A surface that mixes charged and nonpolar groups poses a double problem: a binder must cover the rings and hydrocarbon without leaving charges stripped of water and unpaired. Such a site, with arginine and lysine among aromatic residues on strands and loops, was presented to a nanobody by the UPF0235 protein MNODULE_06625 from Nitrospirota. Every structure and effect on binding reported here came from computation, not experiment.

Target sequence: MESPFRPYKSGALLHLRVTPNASRDSIEGCVMGMLRLKLRAIPAEGTANAACIRYLSKLFSLPKSRLEIVRGEKFREKWIWFKEVDQSVLNQQLDKILQAAE

Starting nanobody: EVQLVESGGGLVQPGGSLRLSCTASGMSIDDYHLGWYRQAPGNQRELAATIFDDGSTYYADSVKGRFTISRDKNTVYLQMNSLKPEDTAVYYCHLWYFTDSDRILEYWGQGTQVTVSS

A model of the two together, with the target as the first chain:
Amino acid sequence: MESPFRPYKSGALLHLRVTPNASRDSIEGCVMGMLRLKLRAIPAEGTANAACIRYLSKLFSLPKSRLEIVRGEKFREKWIWFKEVDQSVLNQQLDKILQAAE
Amino acid sequence: EVQLVESGGGLVQPGGSLRLSCTASGMSIDDYHLGWYRQAPGNQRELAATIFDDGSTYYADSVKGRFTISRDKNTVYLQMNSLKPEDTAVYYCHLWYFTDSDRILEYWGQGTQVTVSS
């Protein structure tokens, strides 16, 4: 599986696609190096980005302050910087997360 | 057209040192991320080191403390010290950046052979 993470500055960069208006927040898998998420209905775009960051923070057990959207703030396809954490650690966490969601 | 030209590979004994160079032509690389990947026979290409647009660096665990990446103008360098037989590989210069349309573009050099053998 091609990882959606690459090394980026002090951490790693996540390539992500968000589908809004789902019945619940869920991780949908990784396709061609892009992680796919579904998020519950969100009335405003700023709220949607906050919900995305909140979900990823919970999923990877990292503080929200360690996550920043660096590209795609107004789009479903986003690039998120995971600060001060190594790509190898994130890849191991993602593998466990995806196995649990099967 | 962007071209990446590597040099500095060769044959060296274990414990030796080599310095790889990669020069970009056709554009300024000040705002780009530059790195070195390597591919040993029978293996997948793997990232060894990256220097980002802000000067920060990343190293794979297998090369930390032995390799140093740096840049000067349109050239990126990889100083490889305390070389081991497992460092034997083709080393590829790599450049990537975000475009104005929030896509990533990547460019690769042709590769330079590094052989560590007694």

Numbering is sequential along each chain, rather than by an antibody scheme. At the outset, the binder's CDR2 and framework L47 lay against target P7 to K9, while CDR3 reached target R6, Y8, L13, R71, G72 and W79. Each variant was compared with the working design, the best so far.

## Variant 1: Y58H

When Y58H was introduced into the starting nanobody, predicted binding held steady. In CDR2, histidine rested on target P7 as tyrosine had, suggesting that the smaller ring sufficed. The mutation was not kept.

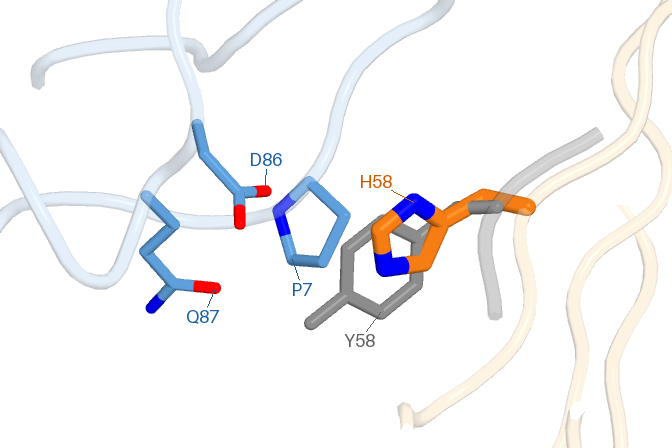
Y58H near target P7, D86 and Q87, with the old side chain gray, the new one orange and target residues blue. These views use one predicted model apiece and draw its polar contacts as dashes; the description keeps to bonds found in a majority of the models.

## Variant 2: H33I

Grafting H33I onto the working design loosened its predicted grip. The CDR1 histidine had only grazed target Y8, whereas isoleucine packed against it. The added contact did not explain the decline, and histidine stayed.

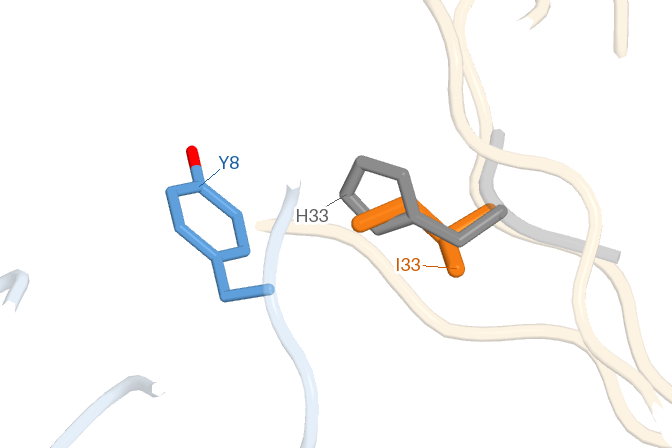
H33I beside target Y8.

## Variant 3: Y58N

The binder was altered by Y58N, and its modelled grip stayed about the same. Packing on target P7 gave way to a hydrogen bond with the backbone of target K9, while binder D54 gained a salt bridge to that lysine. Polar gains perhaps offset the lost ring contact. Tyrosine was retained.

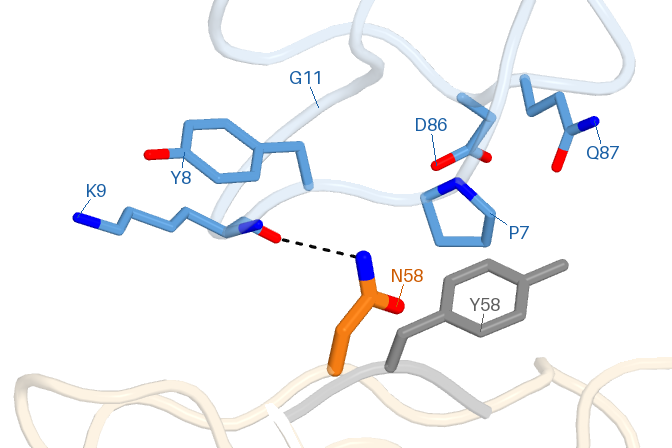
Y58N near target P7, Y8, K9 and Q87.

## Variant 4: D100T+D102Y

When D100T+D102Y was introduced into CDR3, predicted binding improved. Position 100 made no steady contact as either residue. D102 had packed and formed a salt bridge with target R71, and hydrogen-bonded to the backbone of target G72. Y102 instead lay against target F75 and E77, with a backbone hydrogen bond to target W79.

An aromatic ring can cover such a surface without the cost of dehydrating a carboxylate, but neither mutation was tested alone, so the credit belonged to the pair. Both entered the working design.

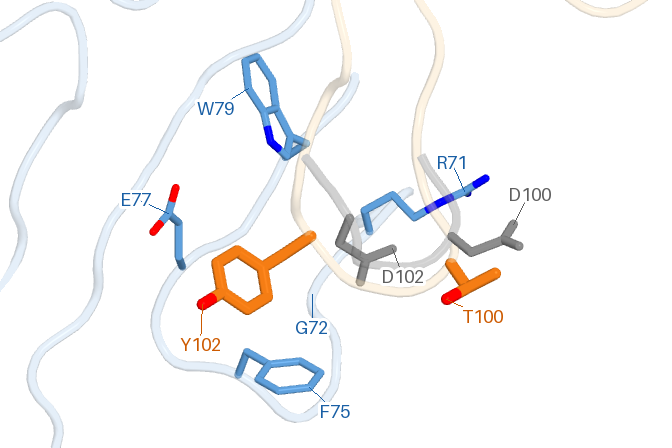
D100T+D102Y with target R71, G72, F75, E77 and W79.

## Variant 5: Y58H

Grafting Y58H onto the new working design left its computed grip essentially unchanged. Either ring still sat on target P7, and the mutation was set aside.

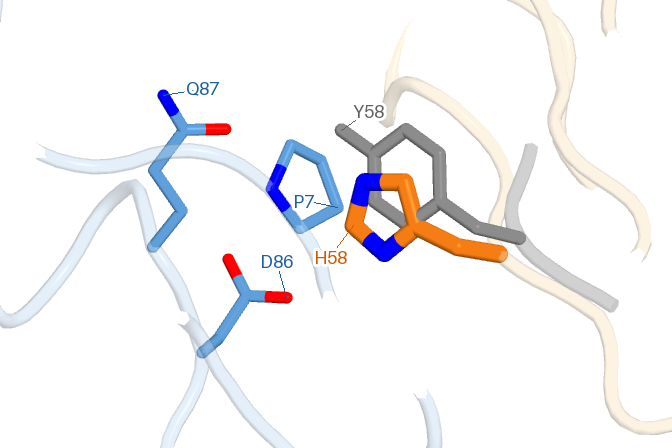
Y58H with target P7, D86 and Q87.

## Variant 6: E106Y

The binder was altered by E106Y, and its predicted grip loosened greatly. The CDR3 glutamate had formed a salt bridge with target R6; tyrosine found no lasting contact. The arginine apparently needed a countercharge, so glutamate stayed.

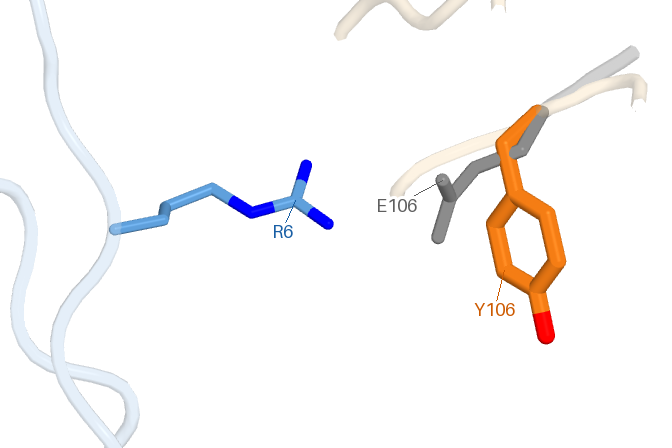
E106Y beside target R6.

## Variant 7: S101N

When S101N was introduced, modelled binding held steady. Both small polar side chains lay against target F75 from CDR3. A salt bridge appeared between binder D54 and target K9 without evident net benefit, and serine remained.

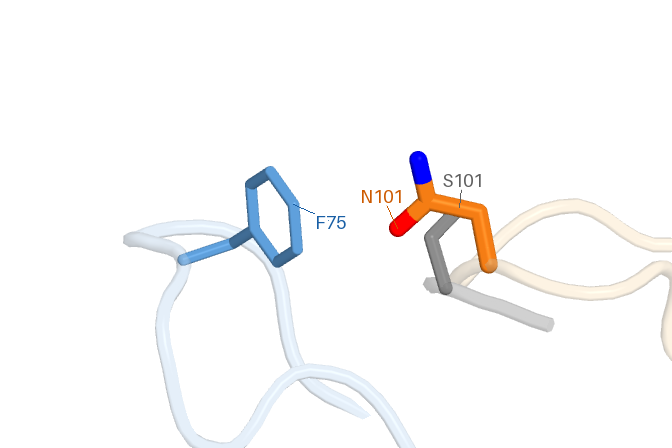
S101N beside target F75.

## Variant 8: S28T

Grafting S28T onto the working design improved its predicted grip. Neither residue touched the target consistently, so the contacts offered no explanation, although threonine's extra methyl group might have influenced the shape of CDR1. The mutation was carried forward.

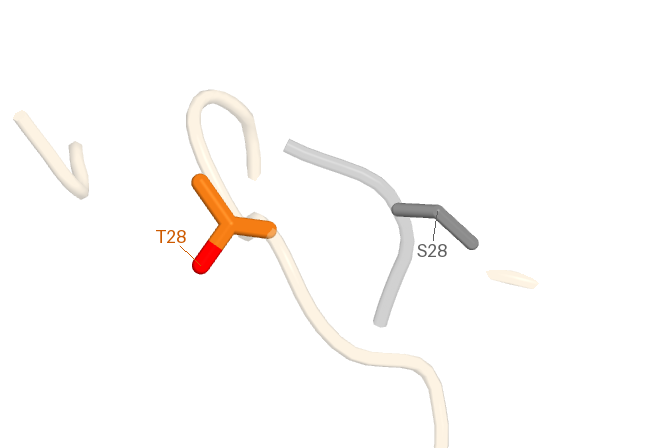
S28T, with the old binder laid onto the new pose and no target residue near enough to draw.

## Variant 9: F52W+T99E

The binder was altered by F52W+T99E, and its computed grip loosened sharply. In CDR2, F52 had covered target P7, Y8 and K9; tryptophan no longer met P7. In CDR3, T99's backbone hydrogen bond to target R71 vanished, and glutamate made no steady contact.

Binder H33 gained packing on target Y8, but binder D54, Y58 and F98 lost theirs on target K9, P7 and Y8, respectively. The larger ring, the new charge or both may have unsettled the fit. Neither was kept.

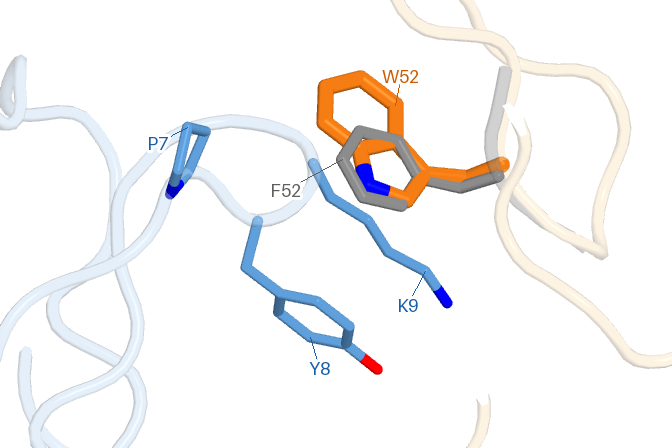
F52W with target P7, Y8 and K9.

## Variant 10: D54F

When D54F was introduced, predicted binding declined steeply. The CDR2 aspartate had lain against target K9 and paired with its charge, which phenylalanine could not do. The variant could not be placed reliably on the target, leaving its contacts unknown, and was discarded.

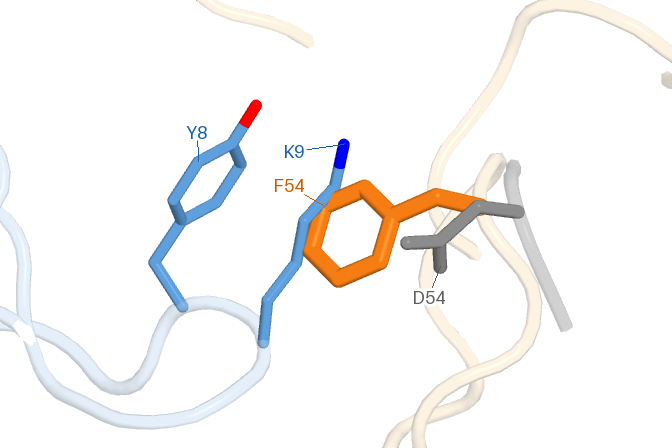
D54F laid onto the earlier design's pose, near target Y8 and K9.

## Variant 11: Y58H

Grafting Y58H onto the working design, now carrying T28, left its expected grip much as it was. Packing on target P7 again survived the exchange, and tyrosine stayed.

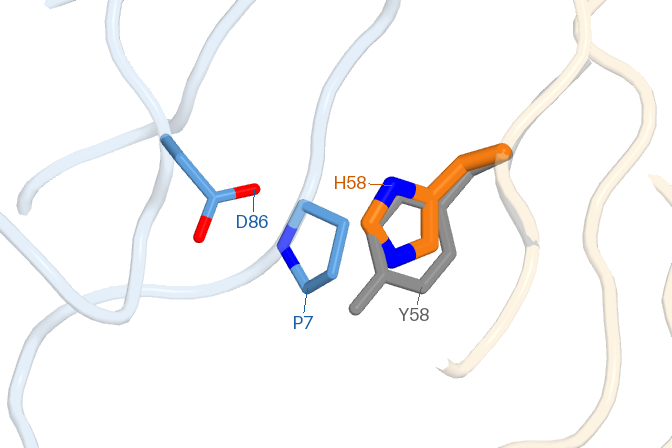
Y58H near target P7 and D86.

## Variant 12: F52S

The binder was altered by F52S, and its predicted grip tightened. The ring's packing on target P7, Y8 and K9 was replaced by a hydrogen bond to the K9 backbone. Meanwhile, binder H33 settled against target Y8, binder S56 against target K9, and binder Y58 against target Q87.

A small polar residue plausibly let its neighbors approach while satisfying an exposed backbone group. F52S joined the working design.

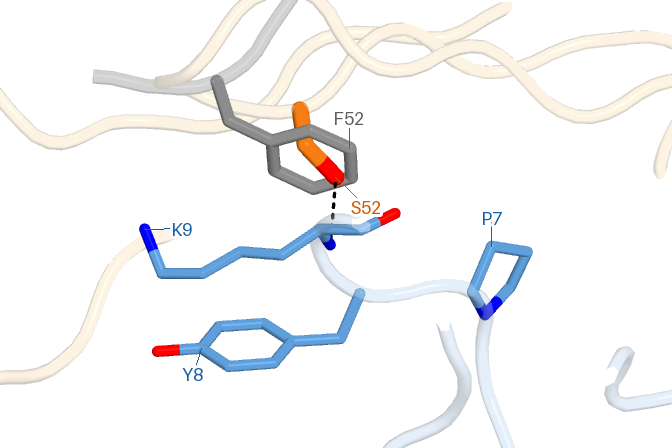
F52S with target P7, Y8 and K9.

## Variant 13: S52G

When S52G was introduced, modelled binding declined. The hydrogen bond to target K9 disappeared, along with binder D53's salt bridge and binder D54's packing on that lysine. Smallness alone was evidently insufficient: serine's hydroxyl may have anchored CDR2, whereas glycine would make it more flexible. Serine was retained.

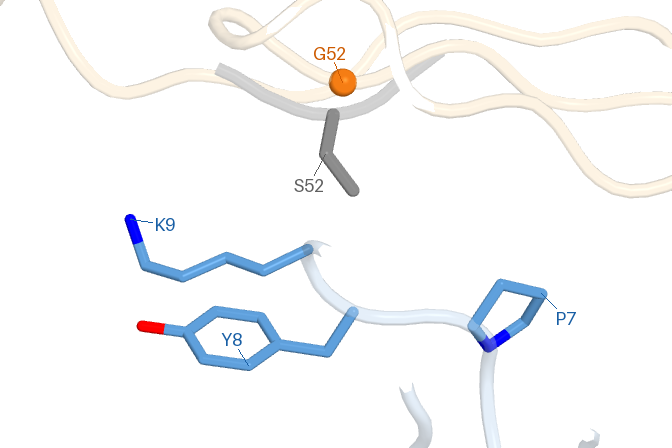
S52G with target P7, Y8 and K9.

## Variant 14: H94R

Grafting H94R onto the working design greatly loosened its predicted grip. The histidine, at the base of CDR3, had only brushed target R6, and the variant yielded no trustworthy pose. A long cation beside another arginine could have brought repulsion or crowding. Histidine stayed.

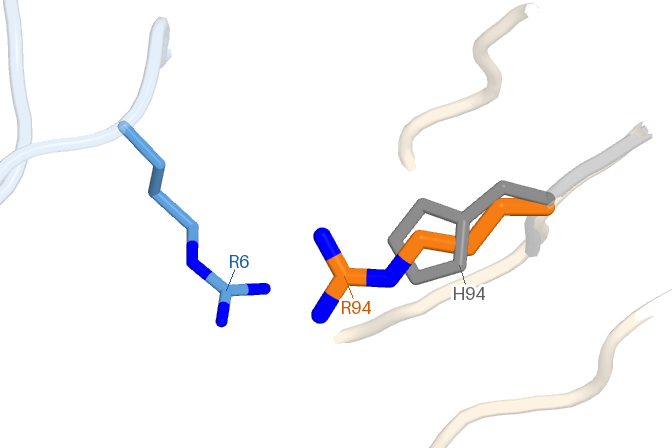
H94R laid onto the earlier design's pose, near target R6.

## Variant 15: D54L

The binder was altered by D54L, and its computed grip loosened markedly. Aspartate had packed on target K9; with leucine, the binding position became uncertain. Leucine is much nearer aspartate in size than phenylalanine is, so the shared decline suggested a need for polarity or negative charge beside the lysine. Aspartate remained.

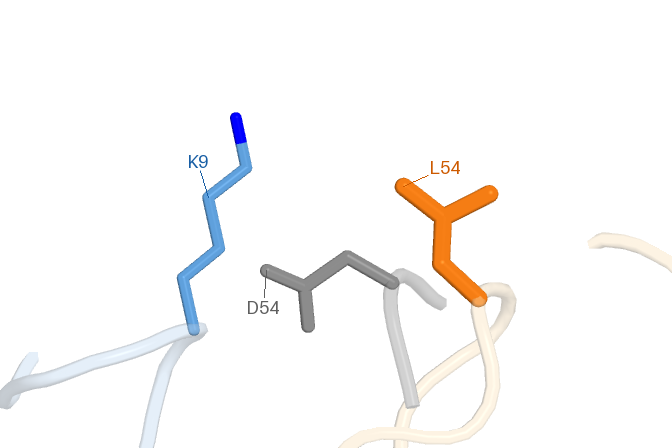
D54L beside target K9.

## Variant 16: H33E

When H33E was introduced, predicted binding declined. Glutamate packed on target Y8, as histidine now did, so the contacts alone gave no reason. Taken with H33I, the result hinted that histidine's flat, polar ring suited this spot better than a branched hydrocarbon or an acid. It was left in place.

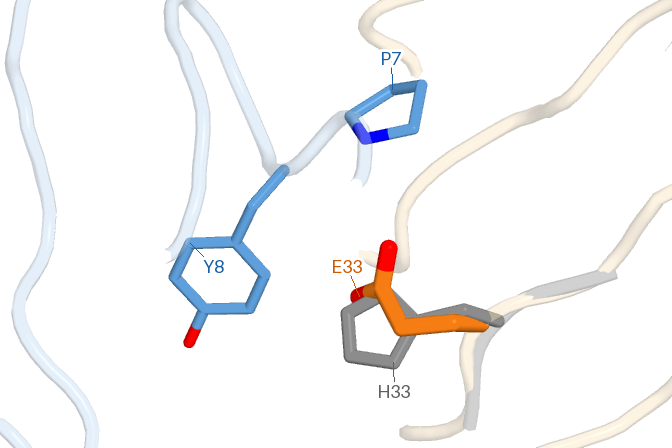
H33E near target P7 and Y8.

## Variant 17: F98I

Grafting F98I onto the working design severely loosened its modelled grip. From CDR3, phenylalanine had spanned target Y8, L13, V70, R71 and W79. Isoleucine lost Y8 and V70, suggesting that a short, branched side chain could not cover this largely nonpolar patch. It was not adopted.

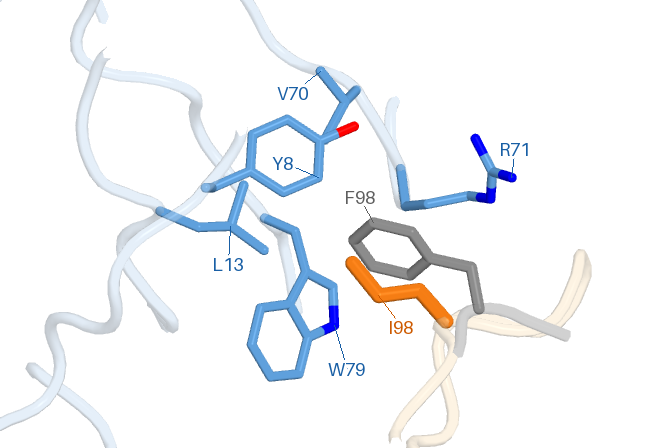
F98I among target Y8, L13, V70, R71 and W79.

## Variant 18: F98L

The binder was altered by F98L, and its predicted grip loosened. Leucine kept target R71 and W79 but lost Y8, L13 and V70. A new backbone hydrogen bond to R71 may explain why the decline was milder than with isoleucine. Phenylalanine stayed.

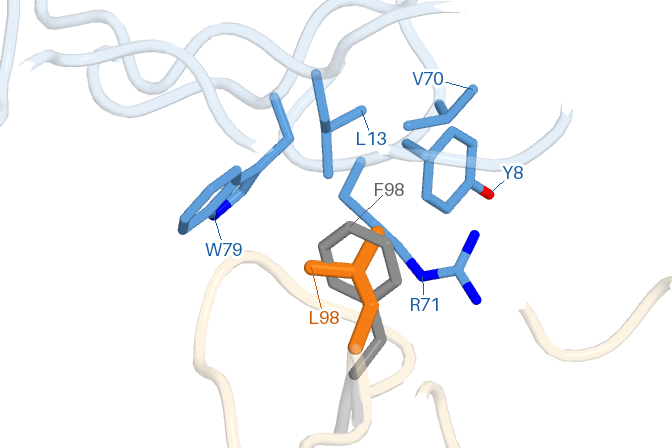
F98L among target Y8, L13, V70, R71 and W79.

## Variant 19: Y58S+F98W

When Y58S+F98W was introduced, computed binding declined. Tryptophan met the same target residues as phenylalanine, while serine kept target P7 but lost Q87. Binder framework K64 also gained a salt bridge to target D86. The cause could have been the lost tyrosine contact, a poorer fit of the larger ring, or both. Neither mutation was kept.

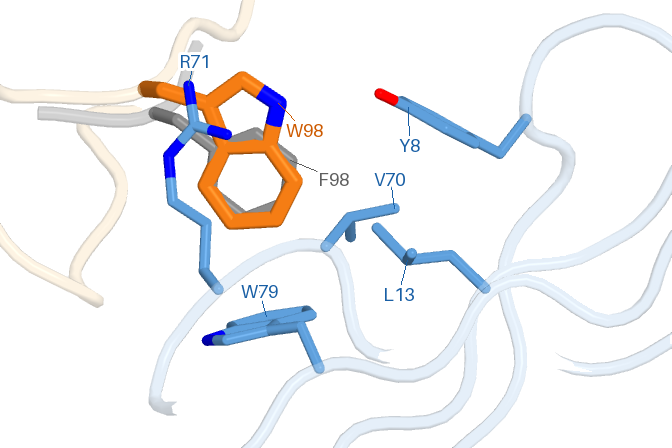
F98W among target Y8, L13, V70, R71 and W79.

## What the site asked of a binder

The best design, from variant 12, carried S28T+F52S+D100T+D102Y. It had a confidently modelled interface and was predicted to bind far better than the starting nanobody.

Final sequence: EVQLVESGGGLVQPGGSLRLSCTASGMTIDDYHLGWYRQAPGNQRELAATISDDGSTYYADSVKGRFTISRDKNTVYLQMNSLKPEDTAVYYCHLWYFTTSYRILEYWGQGTQVTVSS

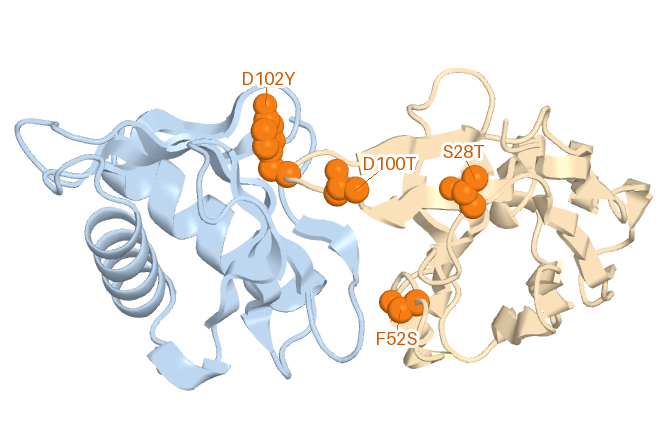
The whole final complex, with the target pale blue, the binder pale orange and side chains that differ from the start as orange spheres.

The predictions favored an aromatic center flanked by acidic residues. Binder F98 covered the patch around target Y8, L13 and W79, accompanied by binder W96 and I104, which were never varied. Binder E106 paired with target R6, while binder D53 and D54 met target K9, whose backbone was best served by a small hydrogen-bonding serine at binder position 52.

Elsewhere on the binder, the models preferred histidine at 33, Y102 together with T100, and, for unclear reasons, threonine at 28. Position 101 tolerated asparagine, and 58 tolerated histidine or asparagine, at least while F52 was present. The predictions argued against aliphatic residues at 98, hydrophobic replacements for the acids at 54 and 106, glycine at 52, and arginine at 94, close to the target's own positive charge.